# Redesigning a minibinder for a MarR family regulator

The target is a MarR family transcriptional regulator from Actinomycetota.

Target sequence: MPLEDLAPELLDFVERYIDQFASWDVLVYFHENPDAERRLSEVALEIGRRVSLIQPVVENLRDSGIVREEPNEADEPTYRYSAPAEFRVKMGAFIDATRDRTNRLAIVSKVLQKEARRL

Starting binder: DEDFKEEIKSSINRVVDLFREDPDDEEDLKILVKLLRIILKIYIKANGGGSESRALRAFLKEIEKKIENMDMRQLRRLIRQLVRIIRRLLRS

All structures and binding changes described here are a computer model's predictions rather than experimental observations.

1. What does Ile38→Phe do in the binder's second helix? Computed binding goes down. Isoleucine touches only the target's Leu112, while the ring also reaches Gln113 and Ala116. Further along the helix, however, binder Ile42 loses target Glu115 and binder Lys45 stops packing against target Leu119, so the added bulk may unsettle its neighbours. The starting design remains the baseline.

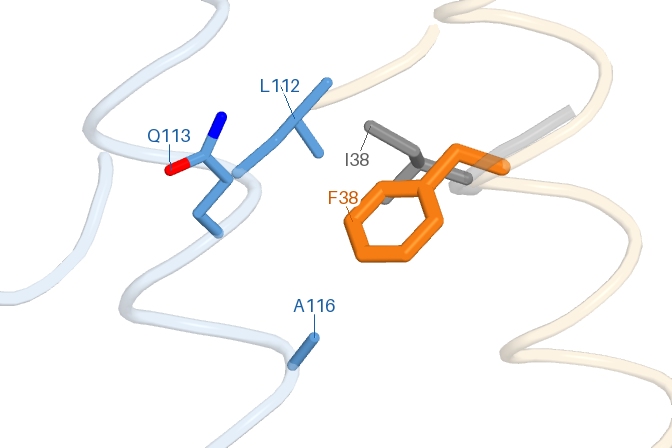
Ile38→Phe beside target Leu112, Gln113 and Ala116, with the old side chain gray, the new one orange and target residues blue. These views use one predicted model apiece and draw its polar contacts as dashes; the discussion ignores those that don't recur across predictions.

2. How does Ile31→Gln, earlier in that helix, fare? It comes out ahead in the prediction and becomes the baseline. Glutamine keeps isoleucine's contact with target Leu105 but gives up Pro2. The contacts don't explain the gain, though a polar tip may suit a partly exposed site.

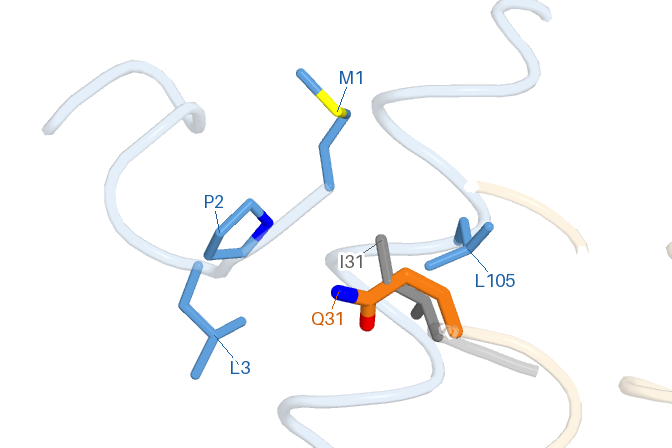
Ile31→Gln with target Met1, Pro2, Leu3 and Leu105.

3. What about Glu6→Gly + Leu35→Ile + Ile38→Phe + Ile39→Gly? Predicted affinity decreases sharply. In the first helix, Glu6 loses its salt bridge to target Arg49 and its hydrogen bond to the Arg50 backbone, while Gly39 hardly reaches target Leu112. Ile35 shifts toward the target's Leu105 and Val108, and Phe38 again spreads to Gln113 and Ala116. Glycines remove side chains and tend to weaken helices, but the blame can't be divided among four substitutions.

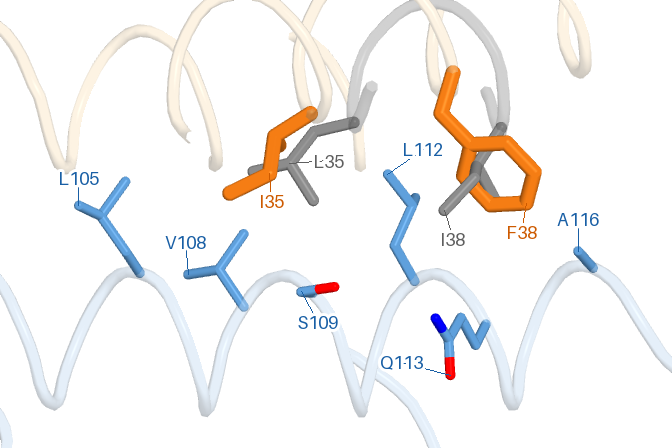
Leu35→Ile and Ile38→Phe along the target helix from Leu105 to Ala116.

4. Does Ser11→Ala + Leu35→Asn + Ile42→Met + Lys45→Arg change the picture? Computed binding goes up, and all four join the baseline. Asn35 retains leucine's contacts with target Ser109 and Leu112 and adds a hydrogen bond to Ser109, as does binder Gln31. Met42 touches the target's Glu115 as well as Ala116 and Leu119. Ala11 stays against target Phe21, and Arg45 lies on target Leu119 without lysine's backbone hydrogen bond. Pairing two amides with the serine plausibly helps, though no substitution is tested alone.

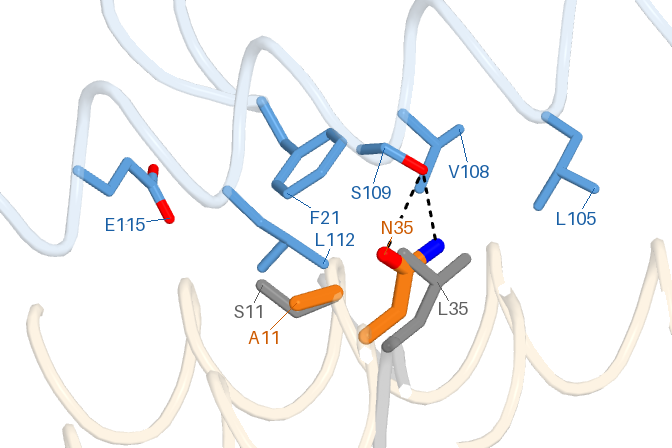
Leu35→Asn and Ser11→Ala near target Phe21, Ser109 and Leu112.

5. What comes of Asp28→Met, near the start of the second helix? Computed binding holds about level, so the baseline stays. Aspartate rests on target Leu105, and the longer methionine also reaches Arg101. Meanwhile, binder Leu18 loses target Val108, which may offset the addition.

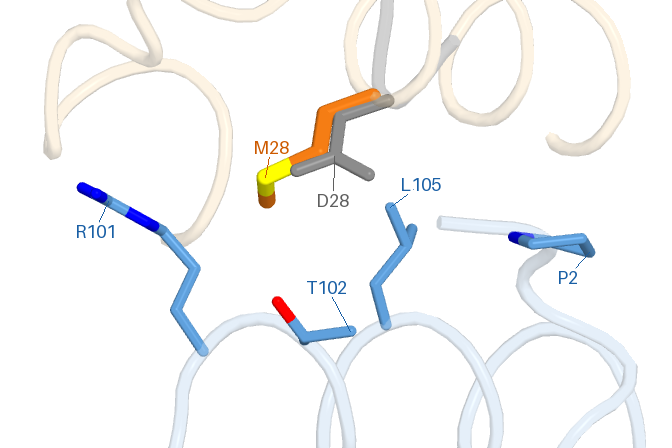
Asp28→Met with target Pro2, Arg101, Thr102 and Leu105.

6. And Pro23→His, in the loop between the first two helices? The prediction is essentially unchanged, and proline stays. Both residues merely graze target Arg101, which suggests that neither contributes much to the interface.

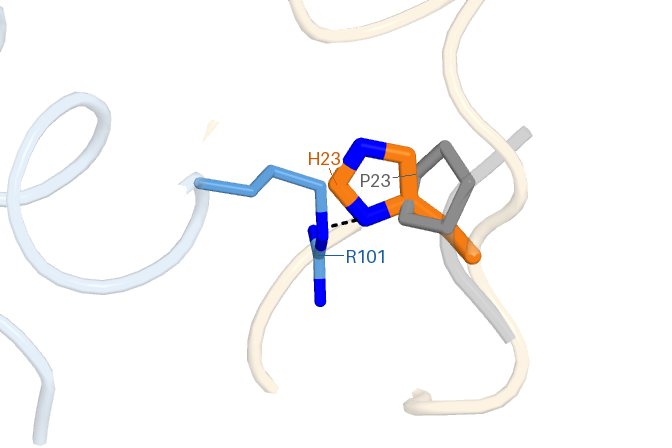
Pro23→His near target Arg101.

7. How does the aromatic set Glu2→Tyr + Asn35→Phe + Ile39→Phe + Met42→Phe do? It comes out behind the baseline in the prediction. Tyr2 leaves target Arg50 for a hydrogen bond with Glu115. Phe35 covers the target's Leu105, Val108 and Leu112 but cannot hydrogen-bond to Ser109, and the rings at 39 and 42 both touch Leu112. Binder Asp3 also lets go of target Ser52. The extra hydrophobic contact apparently fails to repay the lost polar pairings.

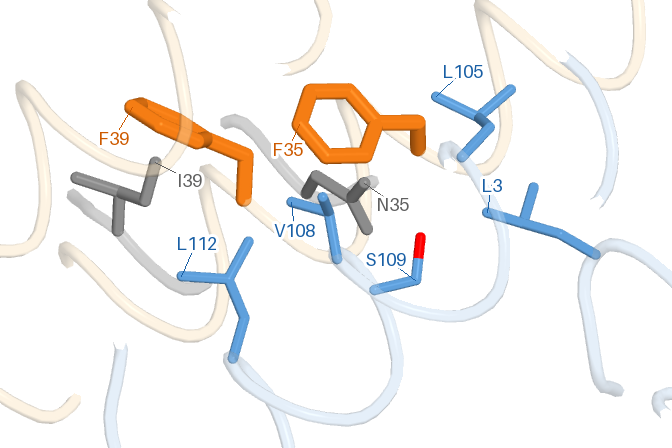
Asn35→Phe and Ile39→Phe with target Leu105, Val108, Ser109 and Leu112.

8. What follows from Asp3→Ser + Glu6→Asp + Glu21→Pro + Ile38→Val? Computed binding goes down steeply, and the binder shifts on the target. Asp3 had a salt bridge to target Arg50 and a hydrogen bond to Ser52, whereas serine makes no lasting contact. The shorter Asp6 pairs with target Arg50 instead of Arg49. Pro21 forfeits the salt bridge to target Arg104 and may distort the helix end, while Val38 still touches target Leu112. Disturbing both ends of the first helix probably explains the shift.

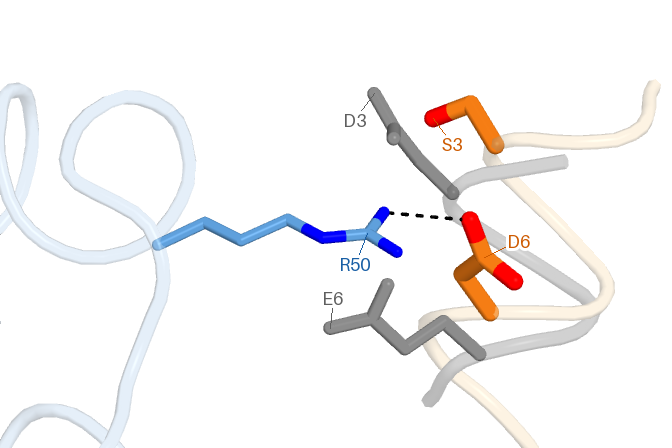
Glu6→Asp and Asp3→Ser near target Arg50, with the old binder laid onto the new pose.

9. What does Asp3→Met do alone? Predicted affinity decreases by a wide margin. Methionine keeps the contact with target Leu53 but loses the bonds to Arg50 and Ser52. Binder Glu6 also loses its Arg49 salt bridge and its hydrogen bond to the Arg50 backbone. The aspartate seems to hold a whole polar network against this positively charged target loop.

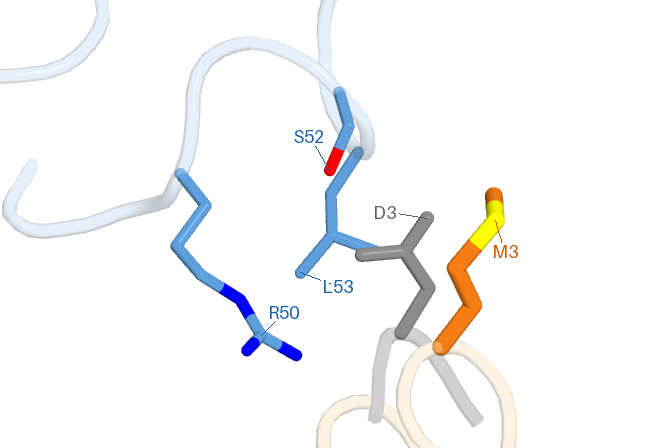
Asp3→Met with target Arg50, Ser52 and Leu53.

10. What happens with Leu32→Ala in the second helix? The design falls far behind in the prediction. Leucine presses against target Leu105, which alanine is too short to reach consistently. Binder Leu18 also loses target Val108, and a restored salt bridge between binder Asp28 and target Arg101 doesn't compensate. Leu32 probably completes a hydrophobic cluster and may also support the binder's own fold.

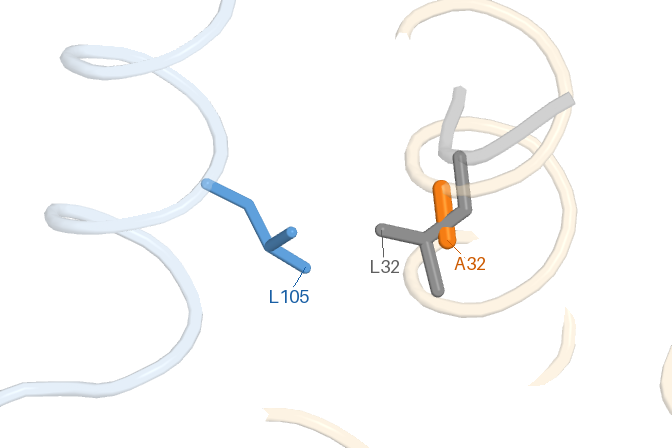
Leu32→Ala opposite target Leu105.

11. Where does Ala11→Val + Glu27→Asp + Asp28→Val + Ile39→Leu lead? Computed binding goes down substantially. Val11 adds target Leu112 to its Phe21 contact, and Val28 adds target Met1 to Leu105. Position 27 still skims the target's Met1, and 39 still meets Leu112. Elsewhere, binder Glu7 loses target Gln20 and binder Leu18 loses target Val108. These small changes don't account for so large a drop, although valine's branched side chain is less comfortable in a helix than alanine's methyl.

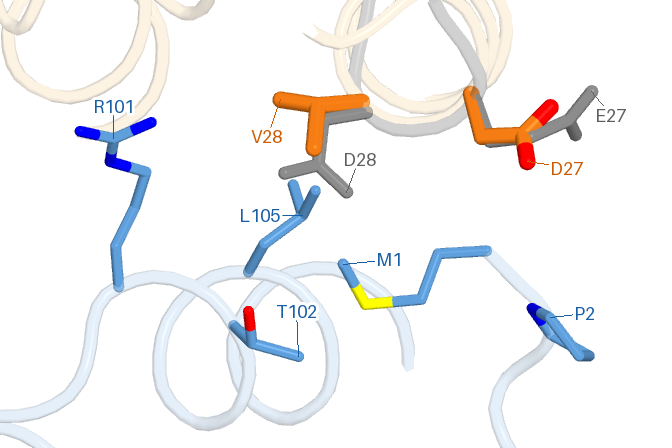
Asp28→Val and Glu27→Asp with target Met1, Pro2, Arg101, Thr102 and Leu105.

12. How does Arg45→Ile, late in the second helix, compare? Predicted affinity stays about the same, and arginine is retained. Arginine lies against target Leu119, while isoleucine only brushes it, so that contact appears to be worth little.

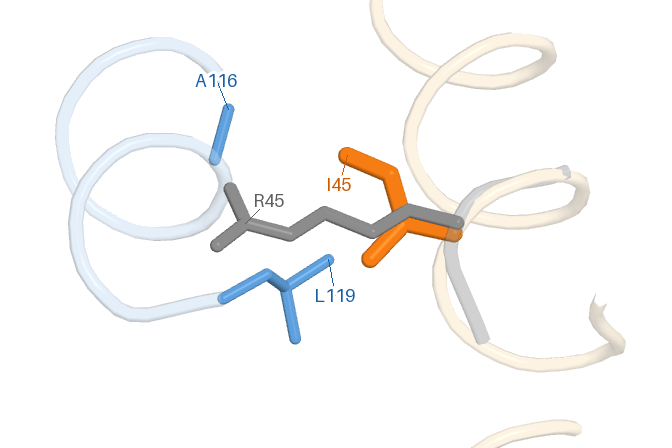
Arg45→Ile with target Ala116 and Leu119.

13. What is the effect of Asp28→Asn? The prediction is about even, leaving the baseline in place. The amide touches target Leu105 just as the acid does. Together with round 5, this suggests that the baseline doesn't need a charge here.

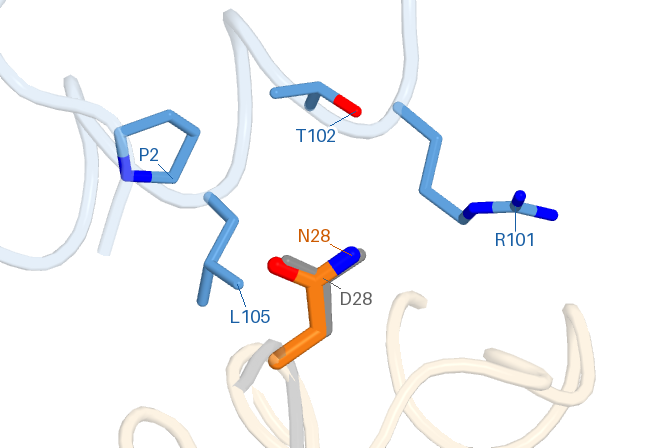
Asp28→Asn with target Pro2, Arg101, Thr102 and Leu105.

14. What about Arg45→Trp? Computed binding barely moves, so the substitution is not kept. The indole rests on target Leu119 as arginine does and finds no new partner. With charged, branched and aromatic side chains faring alike, this position looks peripheral.

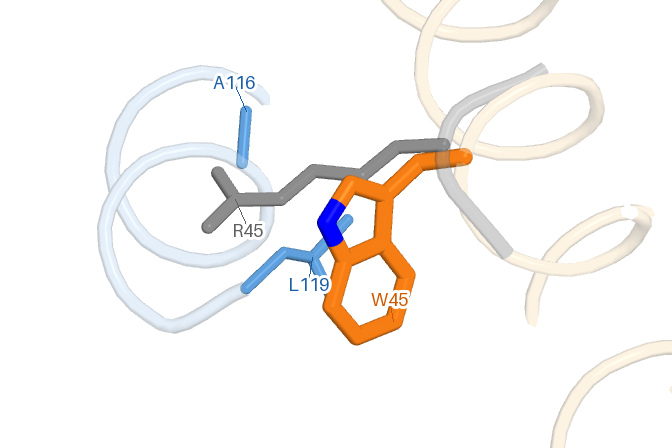
Arg45→Trp with target Ala116 and Leu119.

15. How does the binder respond to Asp3→Glu + Glu7→Gln + Ala11→Pro + Leu32→Lys? Predicted affinity decreases drastically, and the model cannot place the binder with confidence, so only the old contacts can be described. Asp3 bonded to the target's Arg50 and Ser52, and Glu7 to the backbone of its Phe21 and Ala22. Ala11 touched target Phe21, and Leu32 target Leu105. A mid-helix proline and a charge in a hydrophobic cluster are both plausible causes.

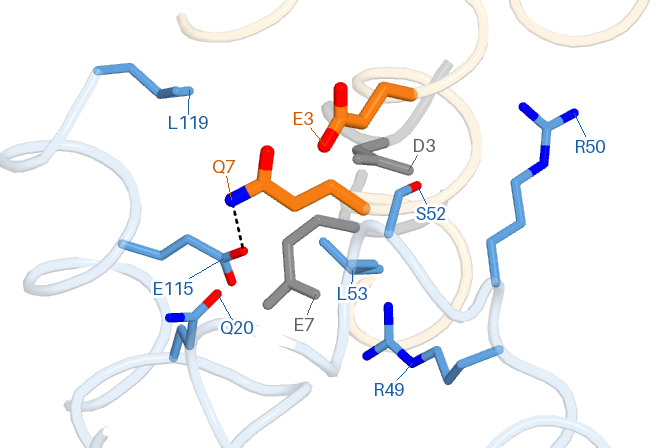
Glu7→Gln and Asp3→Glu with target residues including Gln20, Arg49, Arg50 and Ser52.

16. What does Glu7→His + Arg14→Tyr + Pro23→Ser + Gln31→Arg bring? Computed binding goes down. His7 hydrogen-bonds to target Glu115 but abandons the Phe21 and Ala22 backbone. Tyr14 keeps arginine's packing on the target's Phe21, Trp24 and Val108, with a hydrogen bond replacing the salt bridge to Asp25. Arg31 gains target Leu3 but loses the Ser109 hydrogen bond, and Ser23 is as marginal as proline. Binder Glu6 also loses its salt bridge to target Arg49. Several weakened polar links may add up.

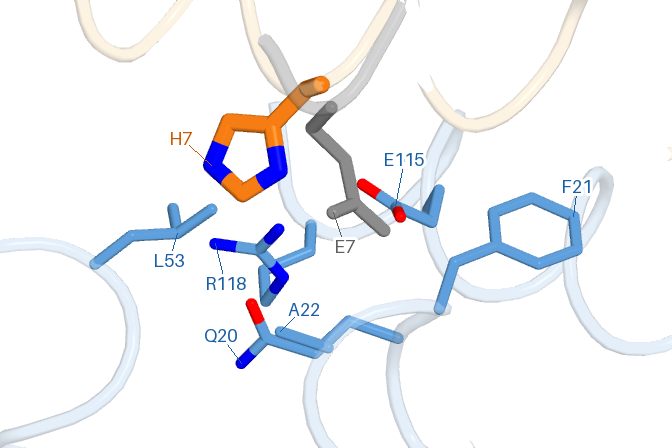
Glu7→His with target Gln20, Phe21, Ala22, Leu53, Glu115 and Arg118.

17. And Phe4→Leu + Glu7→Asp + Ser10→Asp + Ile39→Leu? This set comes out behind in the prediction. Leu4 meets target Leu119 more fully than phenylalanine did, and Leu39 keeps target Leu112. Asp7 no longer reaches the backbone of target Phe21 and Ala22, yet stays near the like-charged Glu115. Asp10 turns serine's hydrogen bond with target Arg49 into a salt bridge, but sits close to target Asp25. Lost reach and charge repulsion may outweigh the new bridge.

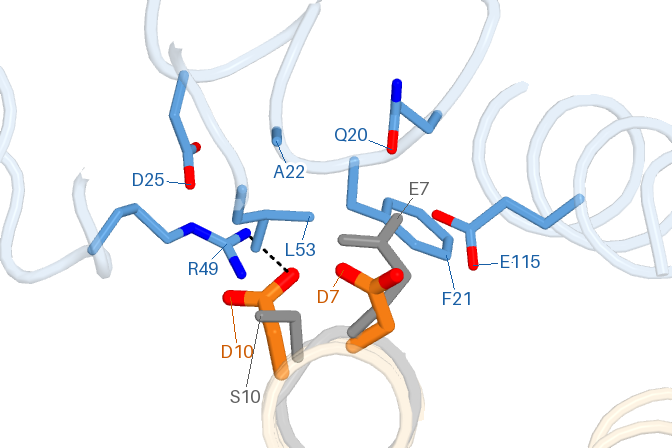
Glu7→Asp and Ser10→Asp with target Phe21, Ala22, Asp25, Arg49 and Glu115.

18. What results from Asp3→Leu + Glu6→Gln + Leu18→Phe + Pro23→Leu? Predicted affinity decreases greatly. Leu3 and Gln6 touch only target Leu53, giving up the salt bridges to Arg50 and Arg49, and binder Glu7 slips off target Phe21. Phe18 meets the target's Arg104, Leu105 and Val108 just as leucine did, while Leu23 settles against target Arg101. Given round 9, removing the acids is the likeliest cause.

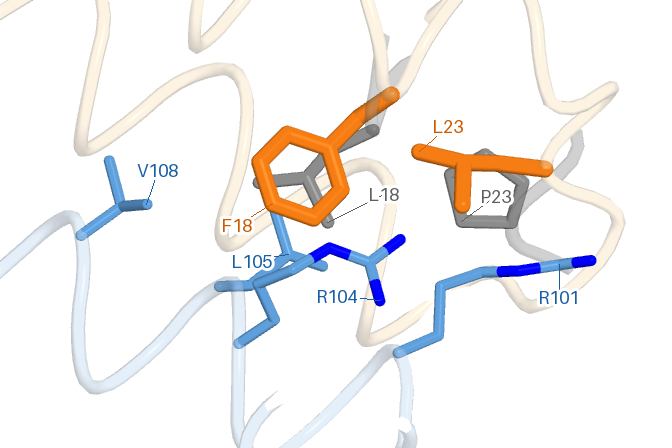
Leu18→Phe and Pro23→Leu with target Arg101, Arg104, Leu105 and Val108.

The best design is the baseline from round 4, carrying Ser11→Ala + Ile31→Gln + Leu35→Asn + Ile42→Met + Lys45→Arg. It comes out far ahead of the start in the prediction, with a confidently modelled interface.

Final binder: DEDFKEEIKSAINRVVDLFREDPDDEEDLKQLVKNLRIILKMYIRANGGGSESRALRAFLKEIEKKIENMDMRQLRRLIRQLVRIIRRLLRS

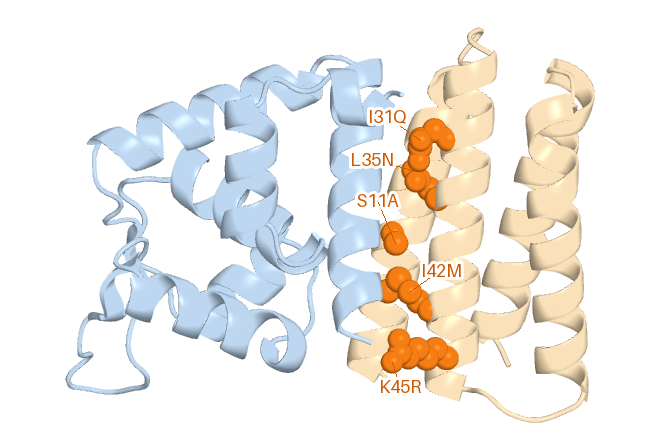
The whole final complex, with the target pale blue, the binder pale orange and side chains that differ from the start as orange spheres.

Along the binder's first helix, the predictions favor acids facing the target's Arg49 and Arg50: aspartate at 3 and glutamate at 6. They also favor Glu7 reaching the backbone of target Phe21 and Ala22, a small residue at 11, and Arg14 and Glu21 pairing with target Asp25 and Arg104. Apart from position 3, that evidence comes from combined substitutions.

Against the target helix running from Arg101 to Glu115 and beyond, the predictions favor a mix of aliphatic and amide side chains. Binder Leu18 and especially Leu32 cover target Leu105, Ile38 and Ile39 meet target Leu112, and Met42 lies by target Ala116. Between them, binder Gln31 and Asn35 hydrogen-bond to target Ser109.

Binder positions 23, 28 and 45 tolerate the single substitutions tried. The predictions argue against removing the acid at 3, shrinking Leu32 or putting phenylalanine at 38 and, less directly, against glycine or proline in the binding helices and extra bulk that costs a polar pairing.